# A minibinder for a Bacillota large polyvalent protein-associated domain-containing protein

The starting design, a 94-residue minibinder, laid several strands, a helix and a loop against its target, a large polyvalent protein-associated domain-containing protein from Bacillota.

Target sequence, possibly a single domain: MNTRICYLYRDSDNYKVHNMCVIHGELTDSQIDQILECCDMGEYFIPSQVGLPERKFDEFDSERDHCWFELNRDGFESCNQEADTFLTAEQLTANFQACKNNWRDDLAPNGMEGPTL

Starting binder: QLSGEIEKKLKFTYAGFNWDLEVDKDGDSLLKISLSPSFYEPLSHPRAPDKEPDLPNFQFLLAIRFDGLRIMAAIQLDPETGEVTIIRYKVKRL

Backbone model:
């Protein structure tokens, strides 16, 4: 049993791209609780910093794009699909724990951190 | 209302919204957001059509850097009244 994780990119104008990745192993309810607690404001995260892929719009838009993606409890589902990555449930949980209060939006390339005013 | 001495008081317009932010010396913040007339100005180009059906849900994630701060706000706009509700926000010194 593996876990399918669905997460969302929305730009500043509410244009959306849906993301999905299947990881190795089942996440427990406790691990899902910990992962969501580690998200900024309980929902926002940077997928590349936890080992998940990032899918946004094909062309970068300096007025609209940023680095934040949205994760909710309903985005997690146990499945029999083959994993898309080497990442395990335990590794994913540890990666989120390492990012708690330490998300690096200053490392995003090409102004993906949001505009500077 | 903030209880500490105000260290920063910032007003600006971004993404079609007016922002009014106060930060005290203890690091606490008070953010207000309202709809700007600039919200209705045409975009330079629309984006990919796989998001078109989501029009009734006017939720926005806005993330900016200004005056040595990272400001991140999740907001909802009521398209019928123009009322803005801040769902959550966070202000962090850079």
């Amino acid at each position: 049993m593996n876990t399918r994780i669905c997460y969302l990119y929305r730009d500043s104008d509410n244009y959306k791209v849906h993301n999905m990745c299947v990881i190795h192993g089942e996440l427990t309810d406790s691990q899902i609780d910990q992962i969501l607690e580690c998200c900024d404001m309980g929902e926002y995260f940077i997928p590349s910093q936890v080992g998940l892929p990032e899918r946004k719009f094909d062309e970068f838009d300096s007025e609209r794009d940023h680095c934040w993606f949205e994760l909710n409890r309903d985005g997690f589902e146990s499945c029999n699909q083959e994993a898309d990555t080497f990442l395990t449930a335990e590794q994913l949980t540890a990666n989120f724990q390492a990012c708690k209060n330490n998300w690096r939006d200053d490392l995003a390339p090409n102004g993906m951190e949001g505009p500077t005013l | 209302q903030l209880s500490g001495e105000i260290e920063k008081k910032l007003k600006f317009t971004y993404a079609g919204f007016n922002w009014d932010l106060e930060v005290d010396k203890d690091g606490d913040s008070l953010l207000k957001i309202s709809l700007s007339p600039s919200f209705y100005e045409p975009l330079s180009h629309p984006r990919a059509p796989d998001k078109e059906p989501d029009l009734p849900n006017f939720q926005f994630l806005l993330a900016i850097r200004f005056d040595g701060l990272r400001i991140m706000a999740a907001i909802q706009l009521d398209p019928e009244t123009g009322e803005v509700t801040i769902i959550r926000y966070k202000v962090k010194r850079l």

Binder L61 and M72 met an aromatic patch formed by target Y44, H66 and W68. Around it, basic side chains found acidic partners: binder R47 paired with target D11 and D65, R88 with target E43, and K90 with target D40. Strands 1 and 4 held the target's C-terminal tail.

Every structure described here, and every gain, loss or lack of change, was computed rather than measured. All replacements were in the binder, and each trial was built on and compared with the current lead, the best design up to that point.

## Strand 6 and the aromatic patch

Trial 1, R to K at position 88 with L to R at position 94, gave a better predicted binder. On strand 6, lysine preserved arginine's salt bridge to target E43, its contact with target M41 and its hydrogen bond to that residue's backbone. Terminal position 94 made no lasting contact in either form. Binder H45 gained a hydrogen bond to target D13, but the replaced residues' own contacts did not explain the improvement. Both replacements were carried forward.

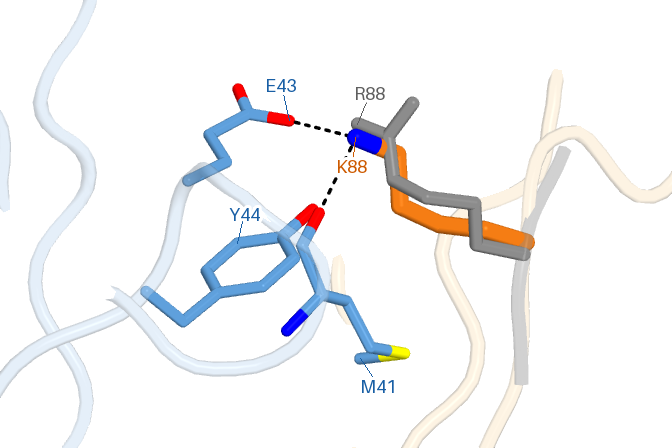
R to K at position 88 beside target M41, E43 and Y44, with the old side chain gray, the new one orange and target residues blue. In every panel, a dashed line is a polar contact in that particular model; a bond that most other predictions lack is treated as absent in the text.

Trial 2 combined A to M at position 74 with K to L at position 88, and was a far poorer predicted binder. It could not be placed reliably on the target. Leucine could not have kept the salt bridge to target E43, and methionine may have crowded target Y44, which the strand 5 alanine had only grazed.

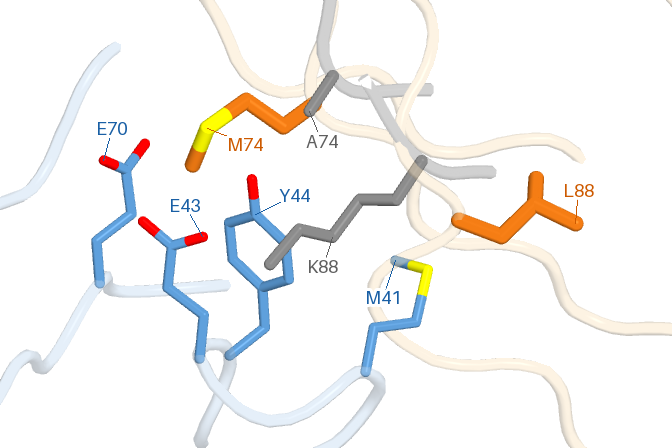
K to L at position 88 and A to M at position 74, overlaid on the earlier pose near target M41, E43 and Y44.

In trial 3, R to M at position 47 and R to W at position 65 produced a poorer predicted binder, with an uncertain placement. The loop arginine at 47 had bridged target D11 and D65, while R65 on strand 4 had paired with target E113 in the current lead. Losing either charge could have weakened the fit to this acidic surface.

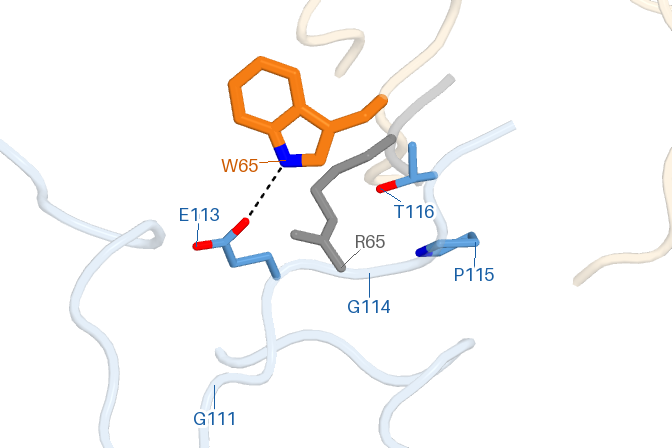
R to W at position 65, with target E113, P115 and T116.

Trial 4 changed D to N at position 54 and K to Y at position 88, yielding a poorer predicted binder. The loop asparagine hydrogen-bonded to target K16, which aspartate had only brushed in the current lead. Tyrosine lay against target M41 and Y44 but gave up the salt bridge to E43, and binder M72 and K90 lost contact with target M41. Those losses plausibly outweighed the new bond.

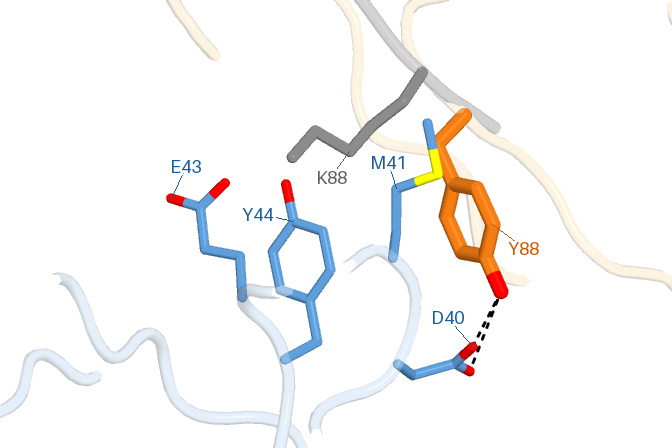
K to Y at position 88, with target M41, E43 and Y44.

Trial 5 paired A to F at position 48 with L to D at position 62. The result was a far poorer predicted binder with no dependable pose. Strand 4's L62 had rested on target S12, and aspartate may have put a poorly solvated charge against an acidic partner. Phenylalanine might also have been too large for a loop site where alanine just reached target Y15.

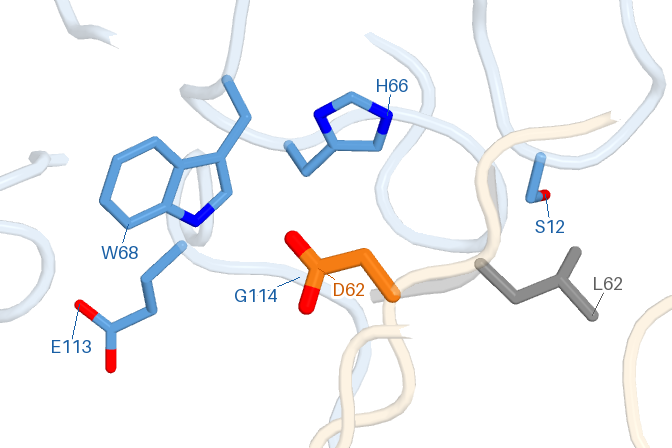
L to D at position 62, overlaid on the earlier pose near target S12, H66, W68 and E113.

With Y to W at position 14 and L to W at position 61, trial 6 was a far poorer predicted binder, and its docking was unresolved. Y14 on strand 1 had met target P115 and L117 and bonded to the backbone of target E63. L61 on strand 4 had fitted among target R10, Y44 and H66, a space perhaps too tight for an indole ring, although either tryptophan could have been responsible.

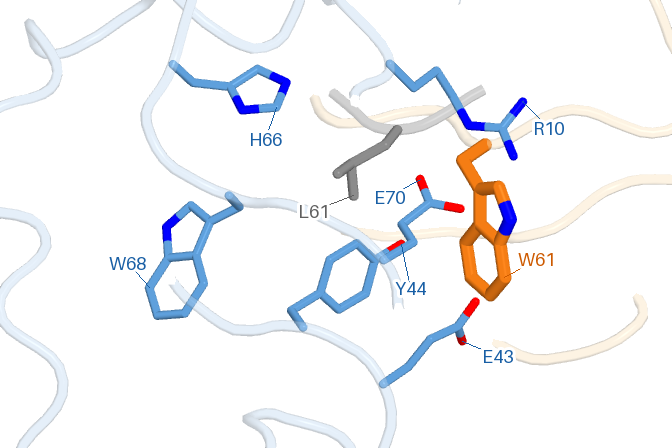
L to W at position 61, with target R10, Y44, H66 and W68.

## Target D105 and the tail

Trial 7, D to P at position 54 with K to I at position 92, made a poorer predicted binder. Proline traded faint contacts with target N14 and K16 for packing against Y15. On strand 6, isoleucine gave up lysine's salt bridge to target D105 and only skimmed D40. The lost charge pair or a stiffer loop could account for the decline.

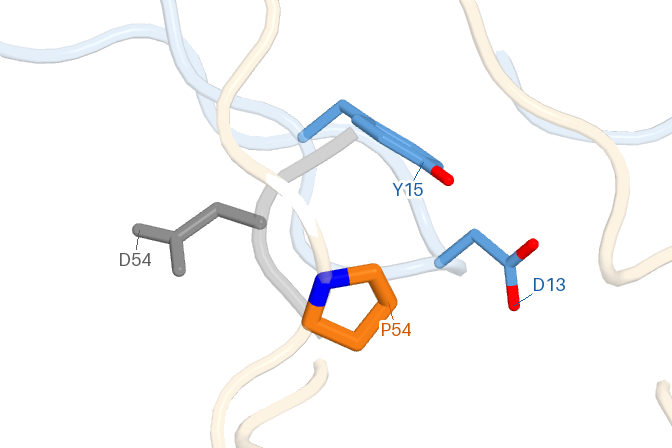
D to P at position 54 near target D13 and Y15, with the old binder overlaid on the new pose.

Trial 8 introduced R to Y at position 65 and R to I at position 70, and the variant was a poorer predicted binder. Its position on the target was uncertain. The arginines had paired with target E113 and D105 respectively, R70 from strand 5, so lost electrostatic attraction was a possible cause.

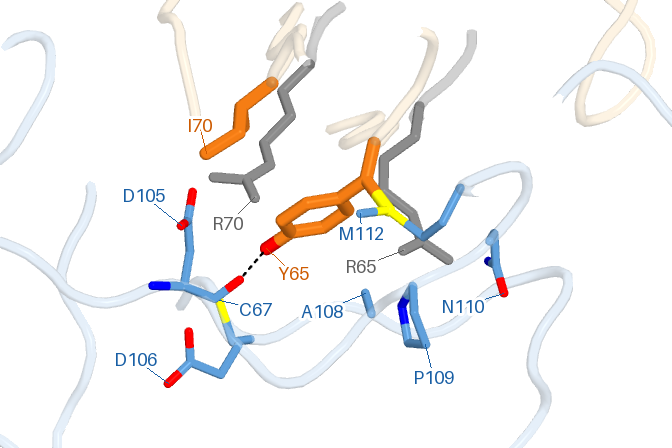
R to Y at position 65 and R to I at position 70, with target D105, D106 and M112.

In trial 9, F to W at position 12 and R to P at position 65 gave a poorer predicted binder. Strand 1's phenylalanine had leaned on target L117, whereas tryptophan scarcely reached P115. Proline still touched target E113 but lost the salt bridge and the main-chain bonds to target P115 and L117, and the pose shifted. Lacking an amide hydrogen, proline probably made a poor pairing partner for the tail.

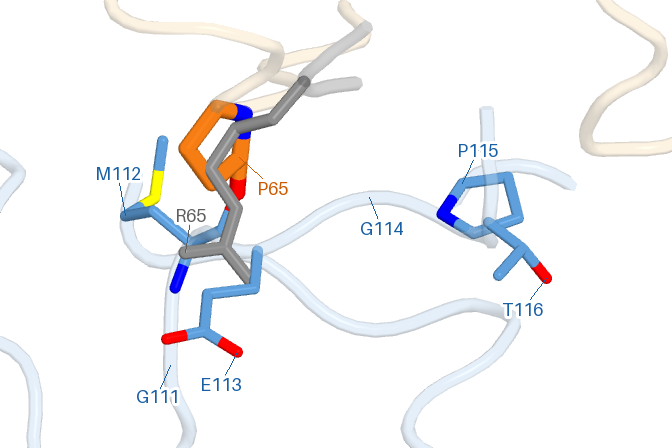
R to P at position 65, with target E113, G114, P115 and T116.

## The helix and its following loop

Trial 10 brought P to R at position 42 and P to Y at position 56. This was a far better predicted binder. Neither proline had made a persistent contact. From helix 1, R42 formed a salt bridge to target D13 and hydrogen bonds with target R64 and the E63 backbone, despite R64's like charge. Y56 in the loop remained unengaged. The binder shifted, bringing its Y14 against target M112. The contacts pointed to R42, though removing either proline could also have relaxed the backbone. Both replacements entered the current lead.

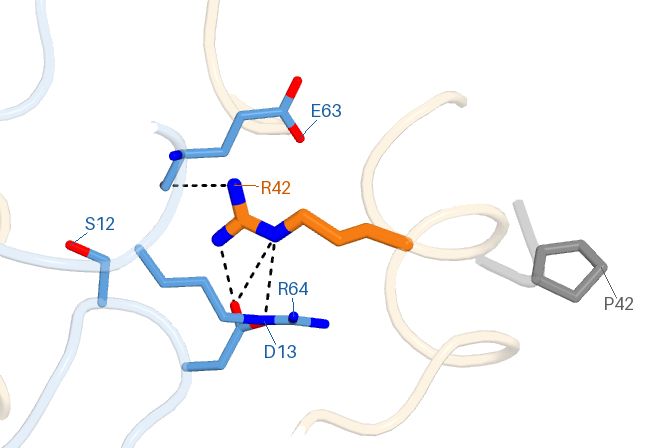
P to R at position 42 near target D13, E63 and R64, with the old binder overlaid on the new pose.

Trial 11, R to M at position 47 with P to L at position 53, was a poorer predicted binder. Leucine met target Y15 as the loop proline had. Methionine stayed against target Y15 and R64 but lost the salt bridges to D11 and D65 and the bond to the E59 backbone, and the pose moved. As in trial 3, a nonpolar chain seemed an inadequate substitute for arginine.

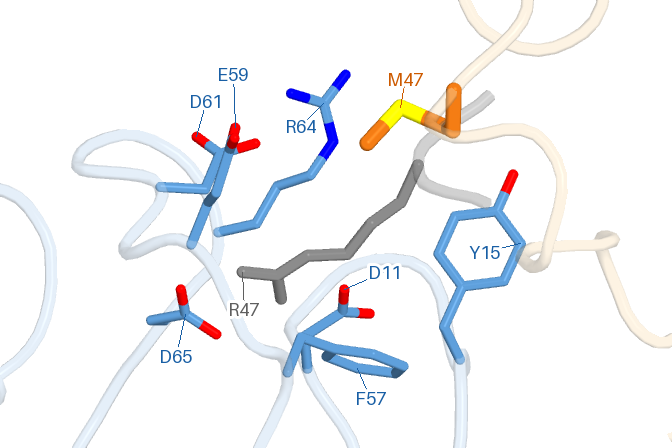
R to M at position 47, with target D11, Y15, E59 and D65.

## The face of the sheet

Trial 12 changed R to Y at position 70 and K to Y at position 90, giving a poorer predicted binder. On strands 5 and 6, the tyrosines hydrogen-bonded to target W68 and D40, replacing salt bridges to target D105 and D40. Neutral bonds apparently did not compensate, even though binder R94 picked up target D105.

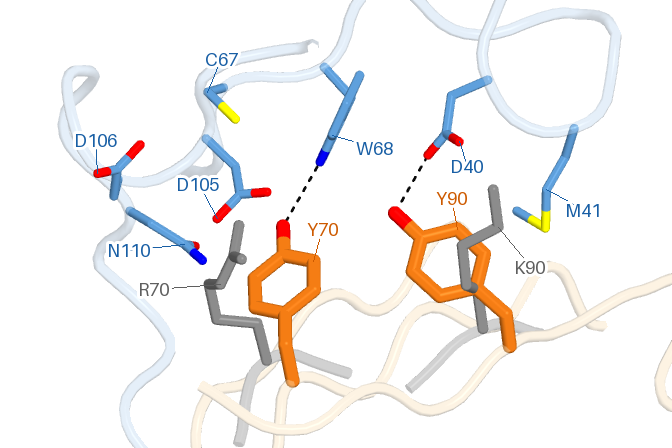
K to Y at position 90 and R to Y at position 70, with target D40, M41, W68 and D105.

K to F at position 51 and A to R at position 63 made trial 13 a poorer predicted binder. The loop phenylalanine settled on target F57, which lysine had hardly reached. On strand 4, arginine exchanged alanine's contact with target H66 for salt bridges to target D105 and E113. These seemingly favorable contacts did not explain the outcome, though binder Y14, R42 and L55 lost contacts elsewhere.

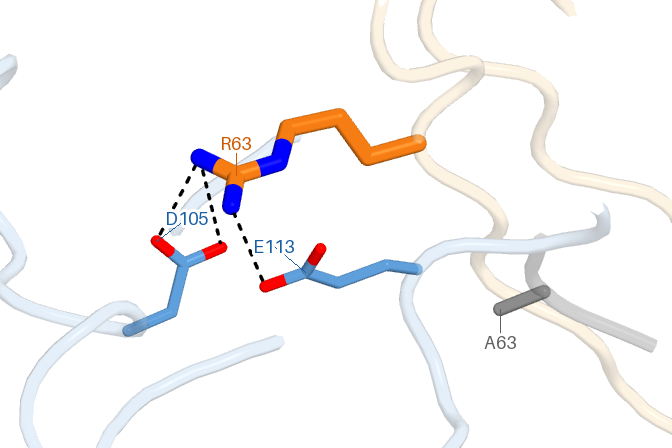
A to R at position 63 near target D105 and E113, with the old binder overlaid on the new pose.

Trial 14 joined F to R at position 60 with R to L at position 65, producing a far poorer predicted binder that could not be docked convincingly. F60 on strand 4 had covered target S12 and N14, where a long charged chain may have fitted badly. Leucine also removed the charge that had paired with target E113.

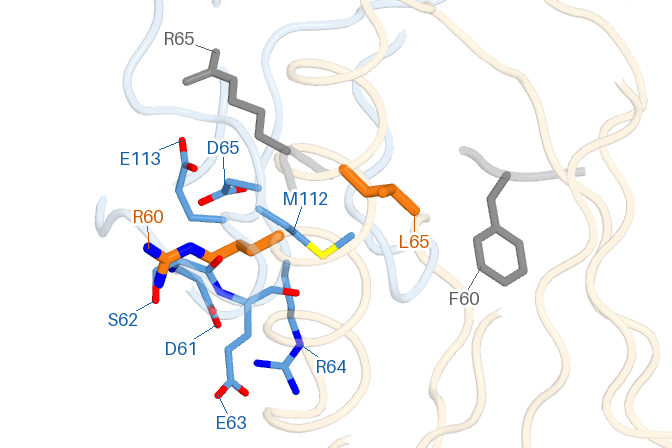
R to L at position 65 and F to R at position 60, overlaid on the earlier pose near target E63, R64, M112 and E113.

Trial 15, Y to I at position 14 with R to V at position 65, was a comparable predicted binder, and the current lead stayed. Isoleucine only brushed the tail that tyrosine had lain along. Valine lost the salt bridge to target E113 but kept main-chain bonds to target M112 and G114, suggesting that in this pose the backbone at 65 mattered more than its charge.

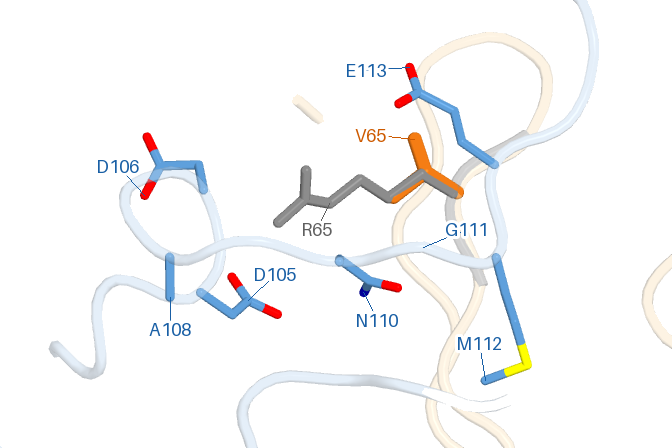
R to V at position 65, with target D105, M112 and E113.

In trial 16, F to A at position 60 and I to F at position 64 yielded a better predicted binder. Both sat on strand 4. Alanine kept contact with target S12 and released N14, while F64 met target P115 in place of isoleucine's contact with M112. Binder R42, P53 and F58 gained contacts with target S12, N14 and D13 respectively, perhaps because the smaller residue let that target loop approach. Neither replacement was tested alone, and both were kept.

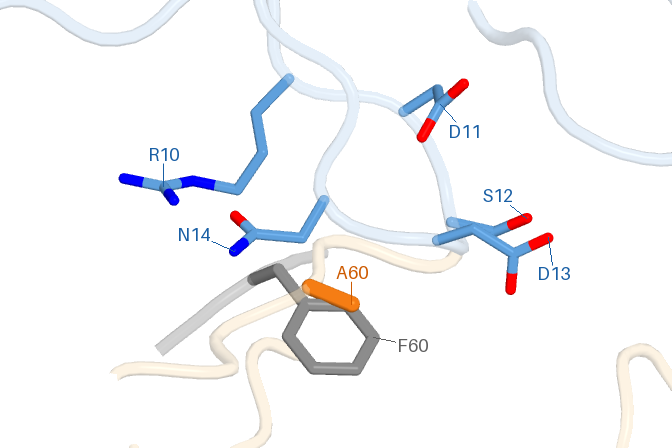
F to A at position 60, with target S12, D13 and N14.

## The whole interface

The trial 16 design was the best overall, a far better predicted binder than the start, with a confidently modelled interface. It carried the replacements R42, Y56, A60, F64, K88 and R94.

Final binder: QLSGEIEKKLKFTYAGFNWDLEVDKDGDSLLKISLSPSFYERLSHPRAPDKEPDLYNFQALLAFRFDGLRIMAAIQLDPETGEVTIIKYKVKRR

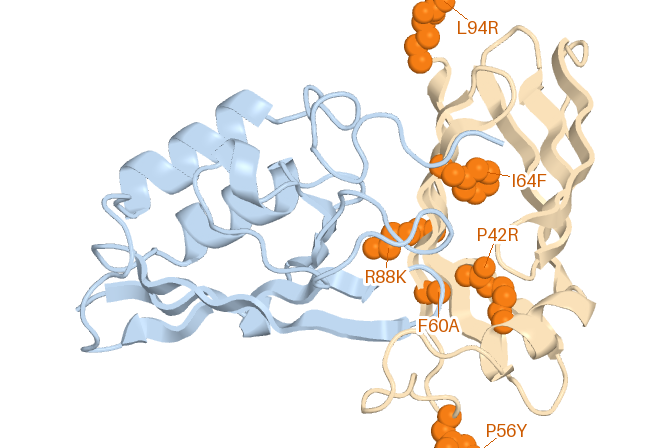
The final complex, with the target pale blue, the binder pale orange and side chains that differ from the start as orange spheres.

The predictions favored a nonpolar center ringed by well-placed positive charge. Binder L61 and M72 covered the aromatic patch, with alanines at 60 and 63, leucine at 62, and aromatic residues at 14, 64 and 66 along the target's tail. Arginines at 42, 47 and 70 and lysines at 88 and 90 met the target's carboxylates. Position 65 tolerated valine when backbone pairing survived.

Because replacements came in pairs, individual penalties remained inferences. The predictions disfavored variants that neutralized 47, 70, 88, 90 or 92, added bulk at 61 or 74, put charge at 60, 62 or 63, or placed proline at 65.